# A nanobody at the tryptophan patch of HicA

The only tryptophan in this HicA sequence sits just past the end of a helix, with two arginines on one side and a histidine on the other. Around it lies a patch that mixes positive charge with greasy side chains. HicA is the toxin of a toxin-antitoxin system, here from Acidobacteriaceae, and the binder facing this patch is a 124-residue nanobody.

Target sequence: MKVPRSVNGIDFANHLIRRWHFVELRQTGSHIIVRTETPSRRTLSIPAHKPLRSGTFQDLLDDVAHHKGLSREDVLRDL

Starting nanobody: QVQLQESGGGLVQTGGSLRLSCKASGRTSSINTTAWSRQAPGKQREFVASIRWSDGFTYYSGSVKGRFTVSRDNAKETVYLQMNDLKPEDSAVYYCAAIVLEPSGTLLKRIAYWGRGTQVTVSS

Here is the predicted structure of the unmutated complex.
Amino acid sequence: MKVPRSVNGIDFANHLIRRWHFVELRQTGSHIIVRTETPSRRTLSIPAHKPLRSGTFQDLLDDVAHHKGLSREDVLRDL
Amino acid sequence: QVQLQESGGGLVQTGGSLRLSCKASGRTSSINTTAWSRQAPGKQREFVASIRWSDGFTYYSGSVKGRFTVSRDNAKETVYLQMNDLKPEDSAVYYCAAIVLEPSGTLLKRIAYWGRGTQVTVSS
């Protein structure tokens, strides 16, 4: 896996929308709310920080990977 | 702006196979992804499989993984769903959708164009 670089919250949200079947529900102040229906319904709250704190990014990445049945590398593909 | 036509549905015995087609027309150059979904009577529409047009990346629901294969023929702007080892619980109306992504401020807006569906019935 390529070592993660700084990732903005908006860029990660758009990556999930583009690649992983997420839709944006709303942006509430400092967070972007996205949801996927696949494989089941799950909602994420992504801080709109520039960049995301490393720990926050790792937690969000692991959440998506676990929910989708993917590796971290899969989720990050073409980020 | 994008029109879709499904075909290939029908009646098949348990363990059998069908191949569905989804032909796209209109502004097909804007399509990011084609997705298959299905809806059985009294149930919510559920995701089945998808294929990204740019690179052919595929993704499957757990219930069909290993039995169904999605593929694309760029020359005909047609996406296929090969369904093998069919079970009665696979019976549903199958829909294809073309996913177009449009900028909306700083975020992408996901727009889906749906076909009218094709019936698949798996007898026991």
């Amino acid at each position: 896996m390529k070592v993660p670089r700084s990732v903005n919250g908006i860029d990660f949200a758009n990556h999930l929308i583009r690649r992983w079947h997420f839709v944006e529900l709303r942006q509430t102040g400092s967070h972007i709310i996205v949801r996927t229906e696949t494989p089941s319904r799950r909602t994420l709250s992504i801080p709109a920080h520039k960049p995301l704190r490393s720990g926050t990014f790792q937690d969000l990445l692991d959440d998506v990977a676990h929910h989708k049945g993917l590796s971290r590398e899969d989720v990050l593909r073409d980020l | 702006q994008v029109q879709l036509q499904e075909s290939g549905g029908g009646l098949v015995q348990t363990g059998g196979s069908l191949r569905l087609s989804c032909k796209a027309s209109g502004r097909t150059s804007s399509i990011n992804t084609t997705a298959w979904s299905r809806q059985a009577p009294g149930k919510q529409r559920e995701f089945v499989a998808s294929i990204r047009w740019s690179d052919g990346f595929t993704y499957y629901s757990g219930s069909v993984k290993g039995r169904f294969t999605v593929s694309r023929d760029n020359a005909k702007e047609t996406v296929y769903l090969q369904m093998n080892d069919l079970k009665p619980e696979d019976s549903a109306v199958y829909y294809c959708a073309a996913i177009v992504l449009e900028p909306s401020g700083t975020l992408l807006k996901r727009i889906a164009y749906w076909g009218r569906g094709t019936q698949v019935t798996v007898s026991s």

Every structure here is predicted, and every verdict on binding is computed from those structures rather than measured. Each round edits the template, meaning the best design so far. Residues are numbered sequentially along each chain, without an antibody numbering scheme.

In the starting model, the nanobody's CDR2 loop faces the target's R19, W20, H21, K68 and R77. Its CDR3 loop lies along the target helix bearing I10, N14 and R18 and reaches the neighbouring strands, while framework residue F47 rests on the target's T38.

## The CDR3 and CDR2 faces

Round 1 combines L101Y, T106Y and R110M in CDR3, and what happens to predicted binding is that it falls sharply. In the template, L101 rests on the target's R18 and R110 on its V23, while T106 touches I10 and makes a backbone hydrogen bond to N14. The variant cannot be placed reliably on the target, so this round alone cannot say which change does the harm.

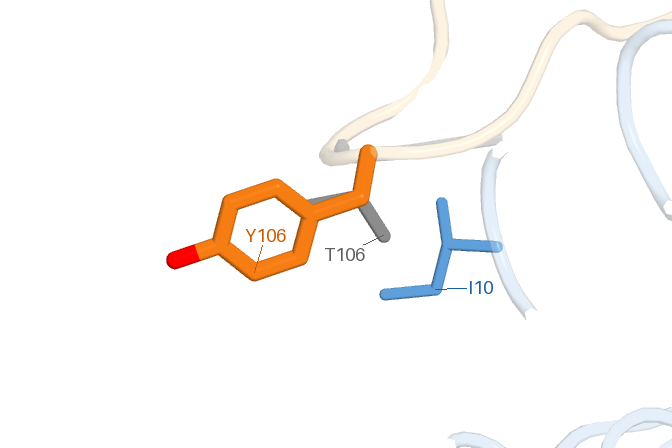
T106Y beside the target's I10, with the old side chain in gray, the new one in orange and the target in blue. Here and below, any dashes link polar atoms that lie close in one sampled model; the discussion ignores those that don't recur across predictions.

Round 2's variant, with S50Q, D55Q and F57T in CDR2, is a weaker predicted binder than the template. Beforehand, S50 hydrogen-bonds to the target's H21, D55 forms a salt bridge with R77, and F57 lies against W20 and R77. No dependable pose emerges, but giving up both a negative charge and an aromatic ring near that arginine is a plausible cost.

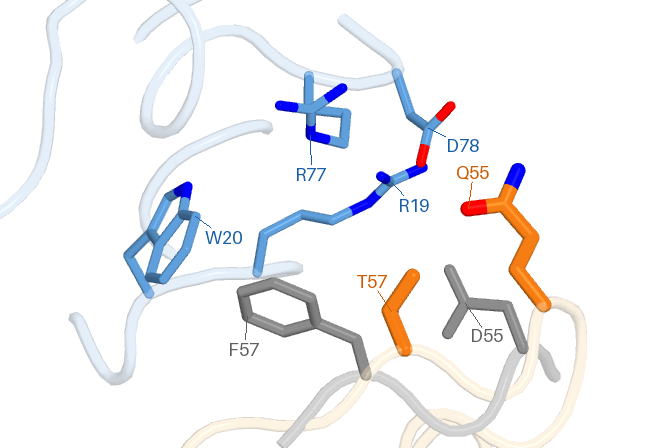
D55Q and F57T with the target's R19, W20, R77 and D78.

In round 3, modelled binding with L107P worsens. This CDR3 leucine normally sits against E24 and I32 on the target's strands. Proline has less reach and restricts the backbone, and either could matter, since the variant's position on the target is uncertain.

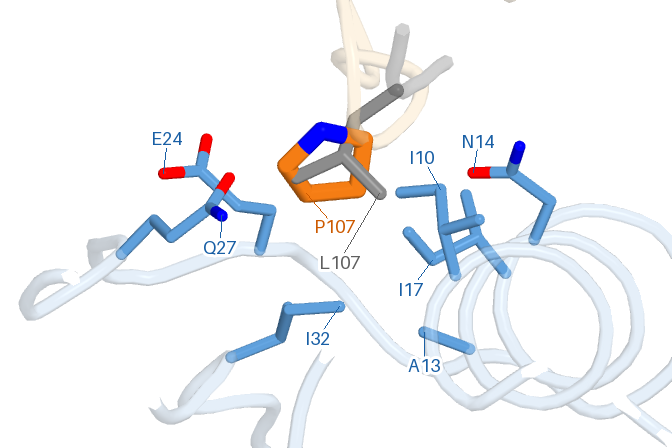
L107P among target residues including I10, N14, E24 and I32.

The thing to know about round 4's R52K, F57M and L108F is that they weaken the predicted interaction. The template's R52 leans on the target's R19, close to the positive charges of both R19 and R77. L108 touches the target's N14 and R18, with a backbone hydrogen bond to N14. The edits keep the charge at 52, remove the ring at 57 and add bulk at 108, but leave no trustworthy pose for separating their effects.

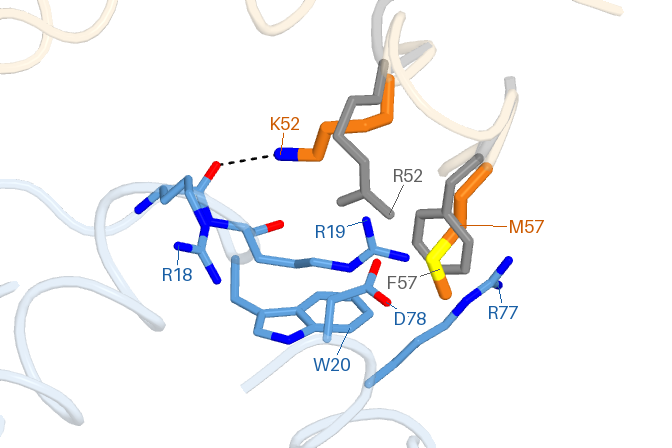
R52K and F57M near the target's R18, R19, W20 and R77.

## Around the target's R18, W20 and H21

Round 5 tries T33S in CDR1, and the prediction classes it as affinity-neutral. T33 only grazes the target's H21, and serine makes no lasting contact. Elsewhere, the binder's F47 settles against H21 and its Y59 against W20, without a clear benefit. The threonine's methyl group seems dispensable, and the template stays as it is.

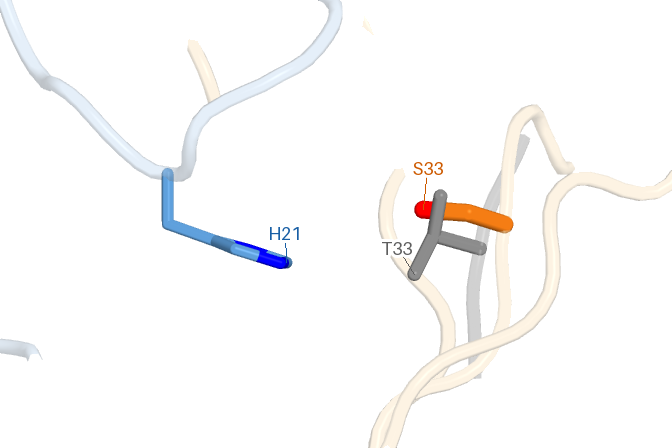
T33S next to the target's H21.

Introduced together in round 6, F57S, Y59E and L101W are a major setback for predicted binding. They remove the ring that covers the target's W20, replace the tyrosine that hydrogen-bonds to the backbone of its K68, and put a much larger side chain beside R18. The complex is too uncertain to show which matters most.

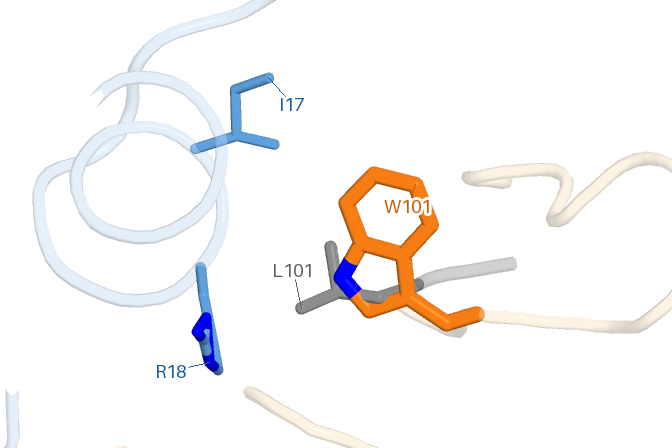
L101W by the target's I17 and R18, with the variant laid onto the template's pose.

Round 7 tests L101Y alone, and what happens is that computed binding drops steeply. This edit is therefore enough to cause a loss like that of round 1, though that does not clear its two companions there. No reliable pose shows the cause. One reading is that the space beside the target's R18 fits a leucine but not a large ring, which also agrees with the tryptophan variant in round 6.

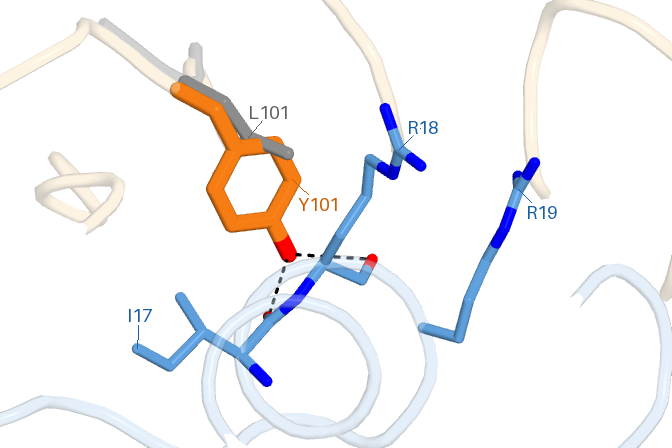
L101Y with the target's I17, R18 and R19.

Set against the template, round 8's variant with N32Q, S50N and F57L is predicted to bind more weakly. N32 in CDR1 originally just brushes the target's R18, while S50 bonds to H21 and F57 covers W20. Each replacement keeps its polar or hydrophobic character, so shape may matter here, but there is no settled pose to confirm that or single out an edit.

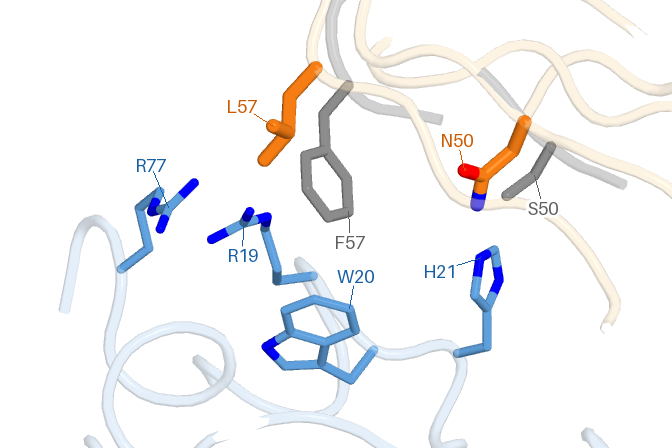
F57L and S50N around the target's R19, W20, H21 and R77.

## CDR3 between helix and strands

In round 9, predicted binding with F57D, Y59W and L107W worsens greatly. A carboxylate replaces the ring against the target's W20, the hydroxyl available to the K68 backbone disappears, and a bulky indole takes the leucine's place by E24 and I32. Any of these could be costly, and the model gives no firm placement for the new side chains.

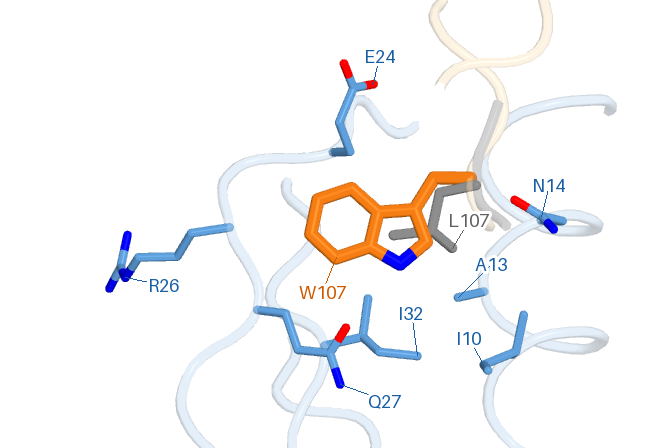
L107W among target residues including I10, E24, Q27 and I32.

The thing to know about L108S, in round 10, is that it weakens the modelled interaction. Serine could in principle keep the backbone hydrogen bond to the target's N14, but it cannot match leucine's packing against N14 and R18. That suggests the side chain itself contributes, although the variant's pose is unresolved. The starting design is still the template.

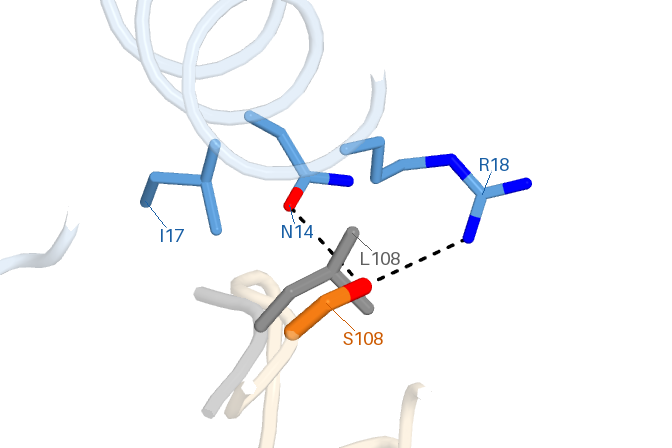
L108S beside the target's N14, I17 and R18.

Round 11 brings W53S, V100I and R110P, a set that the prediction classes as affinity-enhancing. Positions 53 in CDR2 and 100 in CDR3 make no steady target contact before or after. Where R110 touched the target's V23, proline packs against both I17 and V23, and elsewhere the binder's R52 gains a hydrogen bond to the backbone of R19.

A compact, uncharged ring suits two hydrophobic neighbours, which makes proline a likely contributor, but this round does not isolate it. All three edits go into the new template.

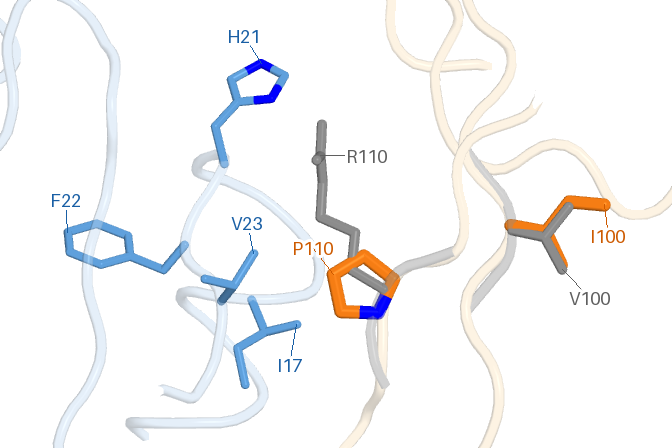
R110P and V100I with the target's I17, H21, F22 and V23.

Introduced into this template in round 12, S50G, Y59R and P110A are a severe setback for expected binding. Glycine lacks the hydroxyl that bonds to the target's H21, arginine puts a positive charge where tyrosine bonded to and lay against K68, and alanine offers I17 and V23 less surface. These remain possible explanations, as the variant has no convincing pose.

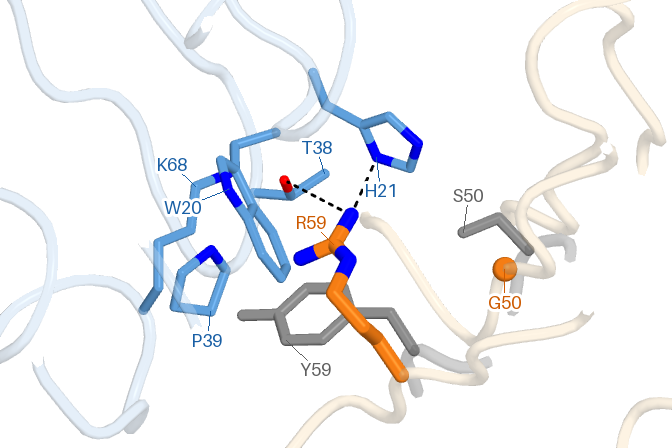
Y59R and S50G near the target's W20, H21, T38 and K68.

## CDR2 opposite R19 and W20

Round 13 makes the single edit R52L, and what happens to predicted binding is that it rises sharply. The binder's arginine packed against the target's R19 and hydrogen-bonded to its backbone, but it also held two positive charges close together. Leucine keeps the packing and gives up both the bond and the charge.

Relief from repulsion probably outweighs the lost hydrogen bond, and the lysine in round 4 would have offered no such relief. Elsewhere, the binder's D55 is no longer close to the like-charged D78 of the target, and L108 loses its contact with R18. R52L joins the template.

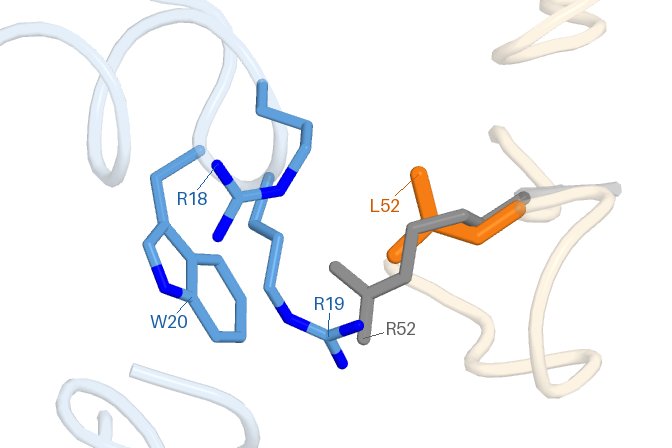
R52L facing the target's R18, R19 and W20.

Round 14's F57Y variant, set against the updated template, is an equivalent binder in the prediction. F57 here packs against the target's W20, and tyrosine keeps that contact while also reaching R77. Preserving the ring seems to be enough, with no clear return on the added hydroxyl, so phenylalanine stays.

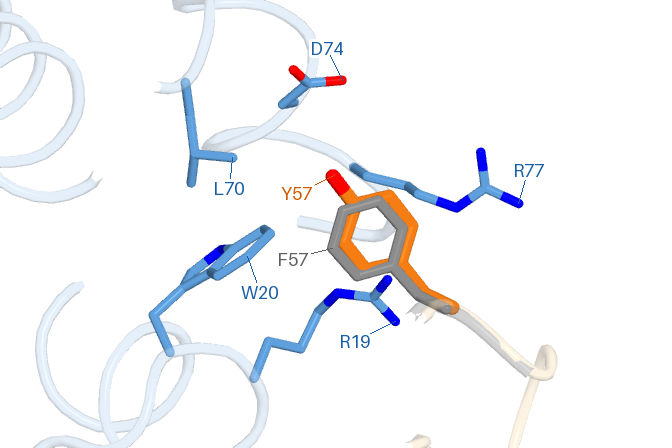
F57Y with the target's R19, W20, L70, D74 and R77.

## From the target's N14 to V23

In round 15, computed binding with F57Y, I100V and L108P worsens dramatically. F57Y is neutral alone, and I100 has no steady target contact, so suspicion falls on L108P. Proline removes the leucine side chain from the target's N14 and, lacking an amide hydrogen, could disrupt the backbone hydrogen bond there. Without a reliable pose or a separate test, this is only an inference.

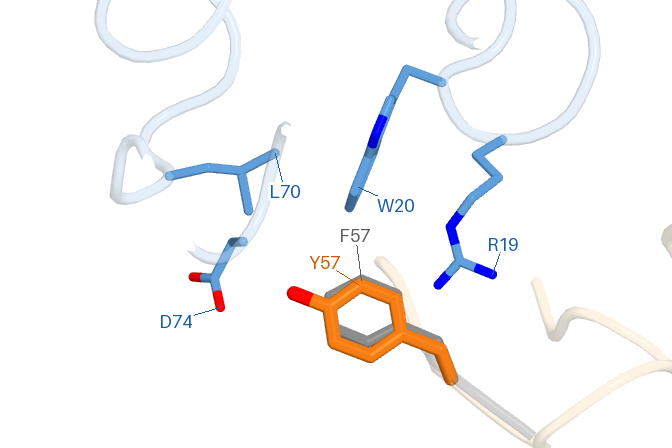
F57Y near the target's R19, W20, L70 and D74, with the variant laid onto the template's pose.

The thing to know about round 16's K109R is that it leaves the predicted interaction about where it was. Although this CDR3 position lies between two interface residues, neither lysine nor arginine keeps in contact with the target. The swap also preserves the charge, so little changes, and the template retains K109.

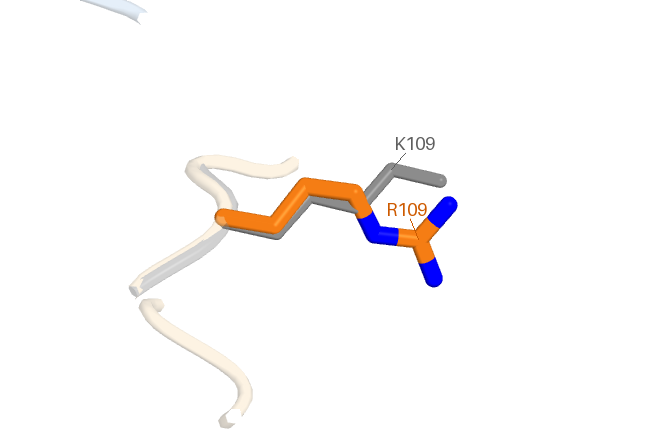
K109R, with no target residue close enough to be drawn.

Round 17 tests P110A alone, and it is classed as affinity-reducing in the model. Proline packs against the target's I17 and V23, whereas alanine loses I17 and only skims V23. The binder's L107 picks up a contact with I10, and D55 again comes near the target's D78. The result supports a role for the proline, probably through packing and perhaps by stiffening the loop.

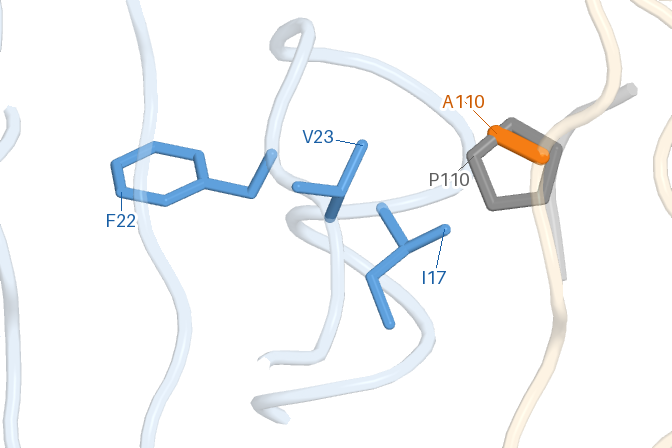
P110A beside the target's I17, F22 and V23.

Introduced in round 18, S50N, T106V and P110L are a large setback for predicted binding. N50 still hydrogen-bonds to the target's H21 and now packs against it too, while V106 keeps the I10 contact and the backbone bond to N14. L110 touches V23 but misses I17, and the binder's D55 is again close to D78. Losing I17 echoes the alanine result, but these modest changes do not fully explain so large a drop.

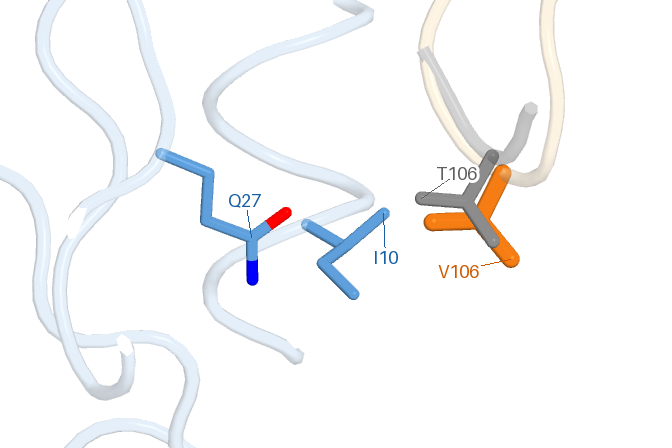
T106V with the target's I10 and Q27.

## The whole interface

The best design overall is the one from round 13. It carries R52L, W53S, V100I and R110P, has a confidently modelled interface, and is predicted to bind far better than the starting nanobody.

Final nanobody: QVQLQESGGGLVQTGGSLRLSCKASGRTSSINTTAWSRQAPGKQREFVASILSSDGFTYYSGSVKGRFTVSRDNAKETVYLQMNDLKPEDSAVYYCAAIILEPSGTLLKPIAYWGRGTQVTVSS

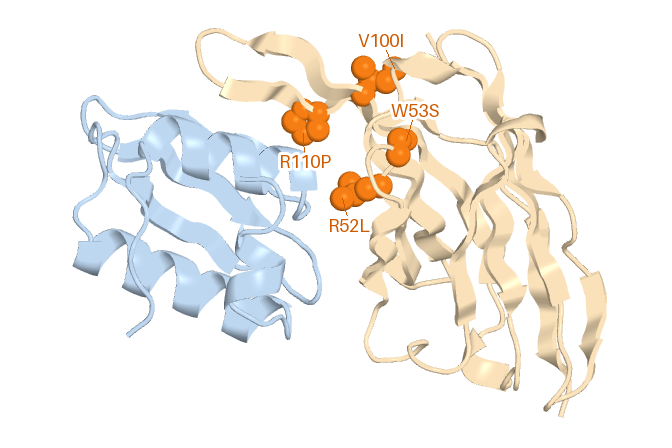
The final complex, with the target in pale blue, the binder in pale orange and the side chains that differ from the start as orange spheres.

In CDR2, the predictions favor an uncharged, hydrophobic side chain at 52, where leucine rests on the target's R19, and an aromatic ring at 57 against W20, with phenylalanine and tyrosine doing about equally well. The final model also has D55 forming salt bridges with the target's R19 and R77, S50 bonding to H21, and Y59 bonding to the K68 backbone while lying against K68 and L70. Keeping that acid and those two hydroxyls looks prudent, though they are only ever edited in combinations. Outside this loop, the binder's N32 bonds to the backbone of the target's R18, and F47 rests on T38.

In CDR3, the predictions favor proline at 110 against the target's I17 and V23, and leucines at 101, 107 and 108. These meet the target's R18, its E24 and I32, and its N14, respectively, while the backbone at 106 and 108 hydrogen-bonds to N14. The changes they argue against are a positive charge at 52, a large ring at 101, proline at 107, serine and probably proline at 108, and a replacement at 110 that lets go of the target's I17.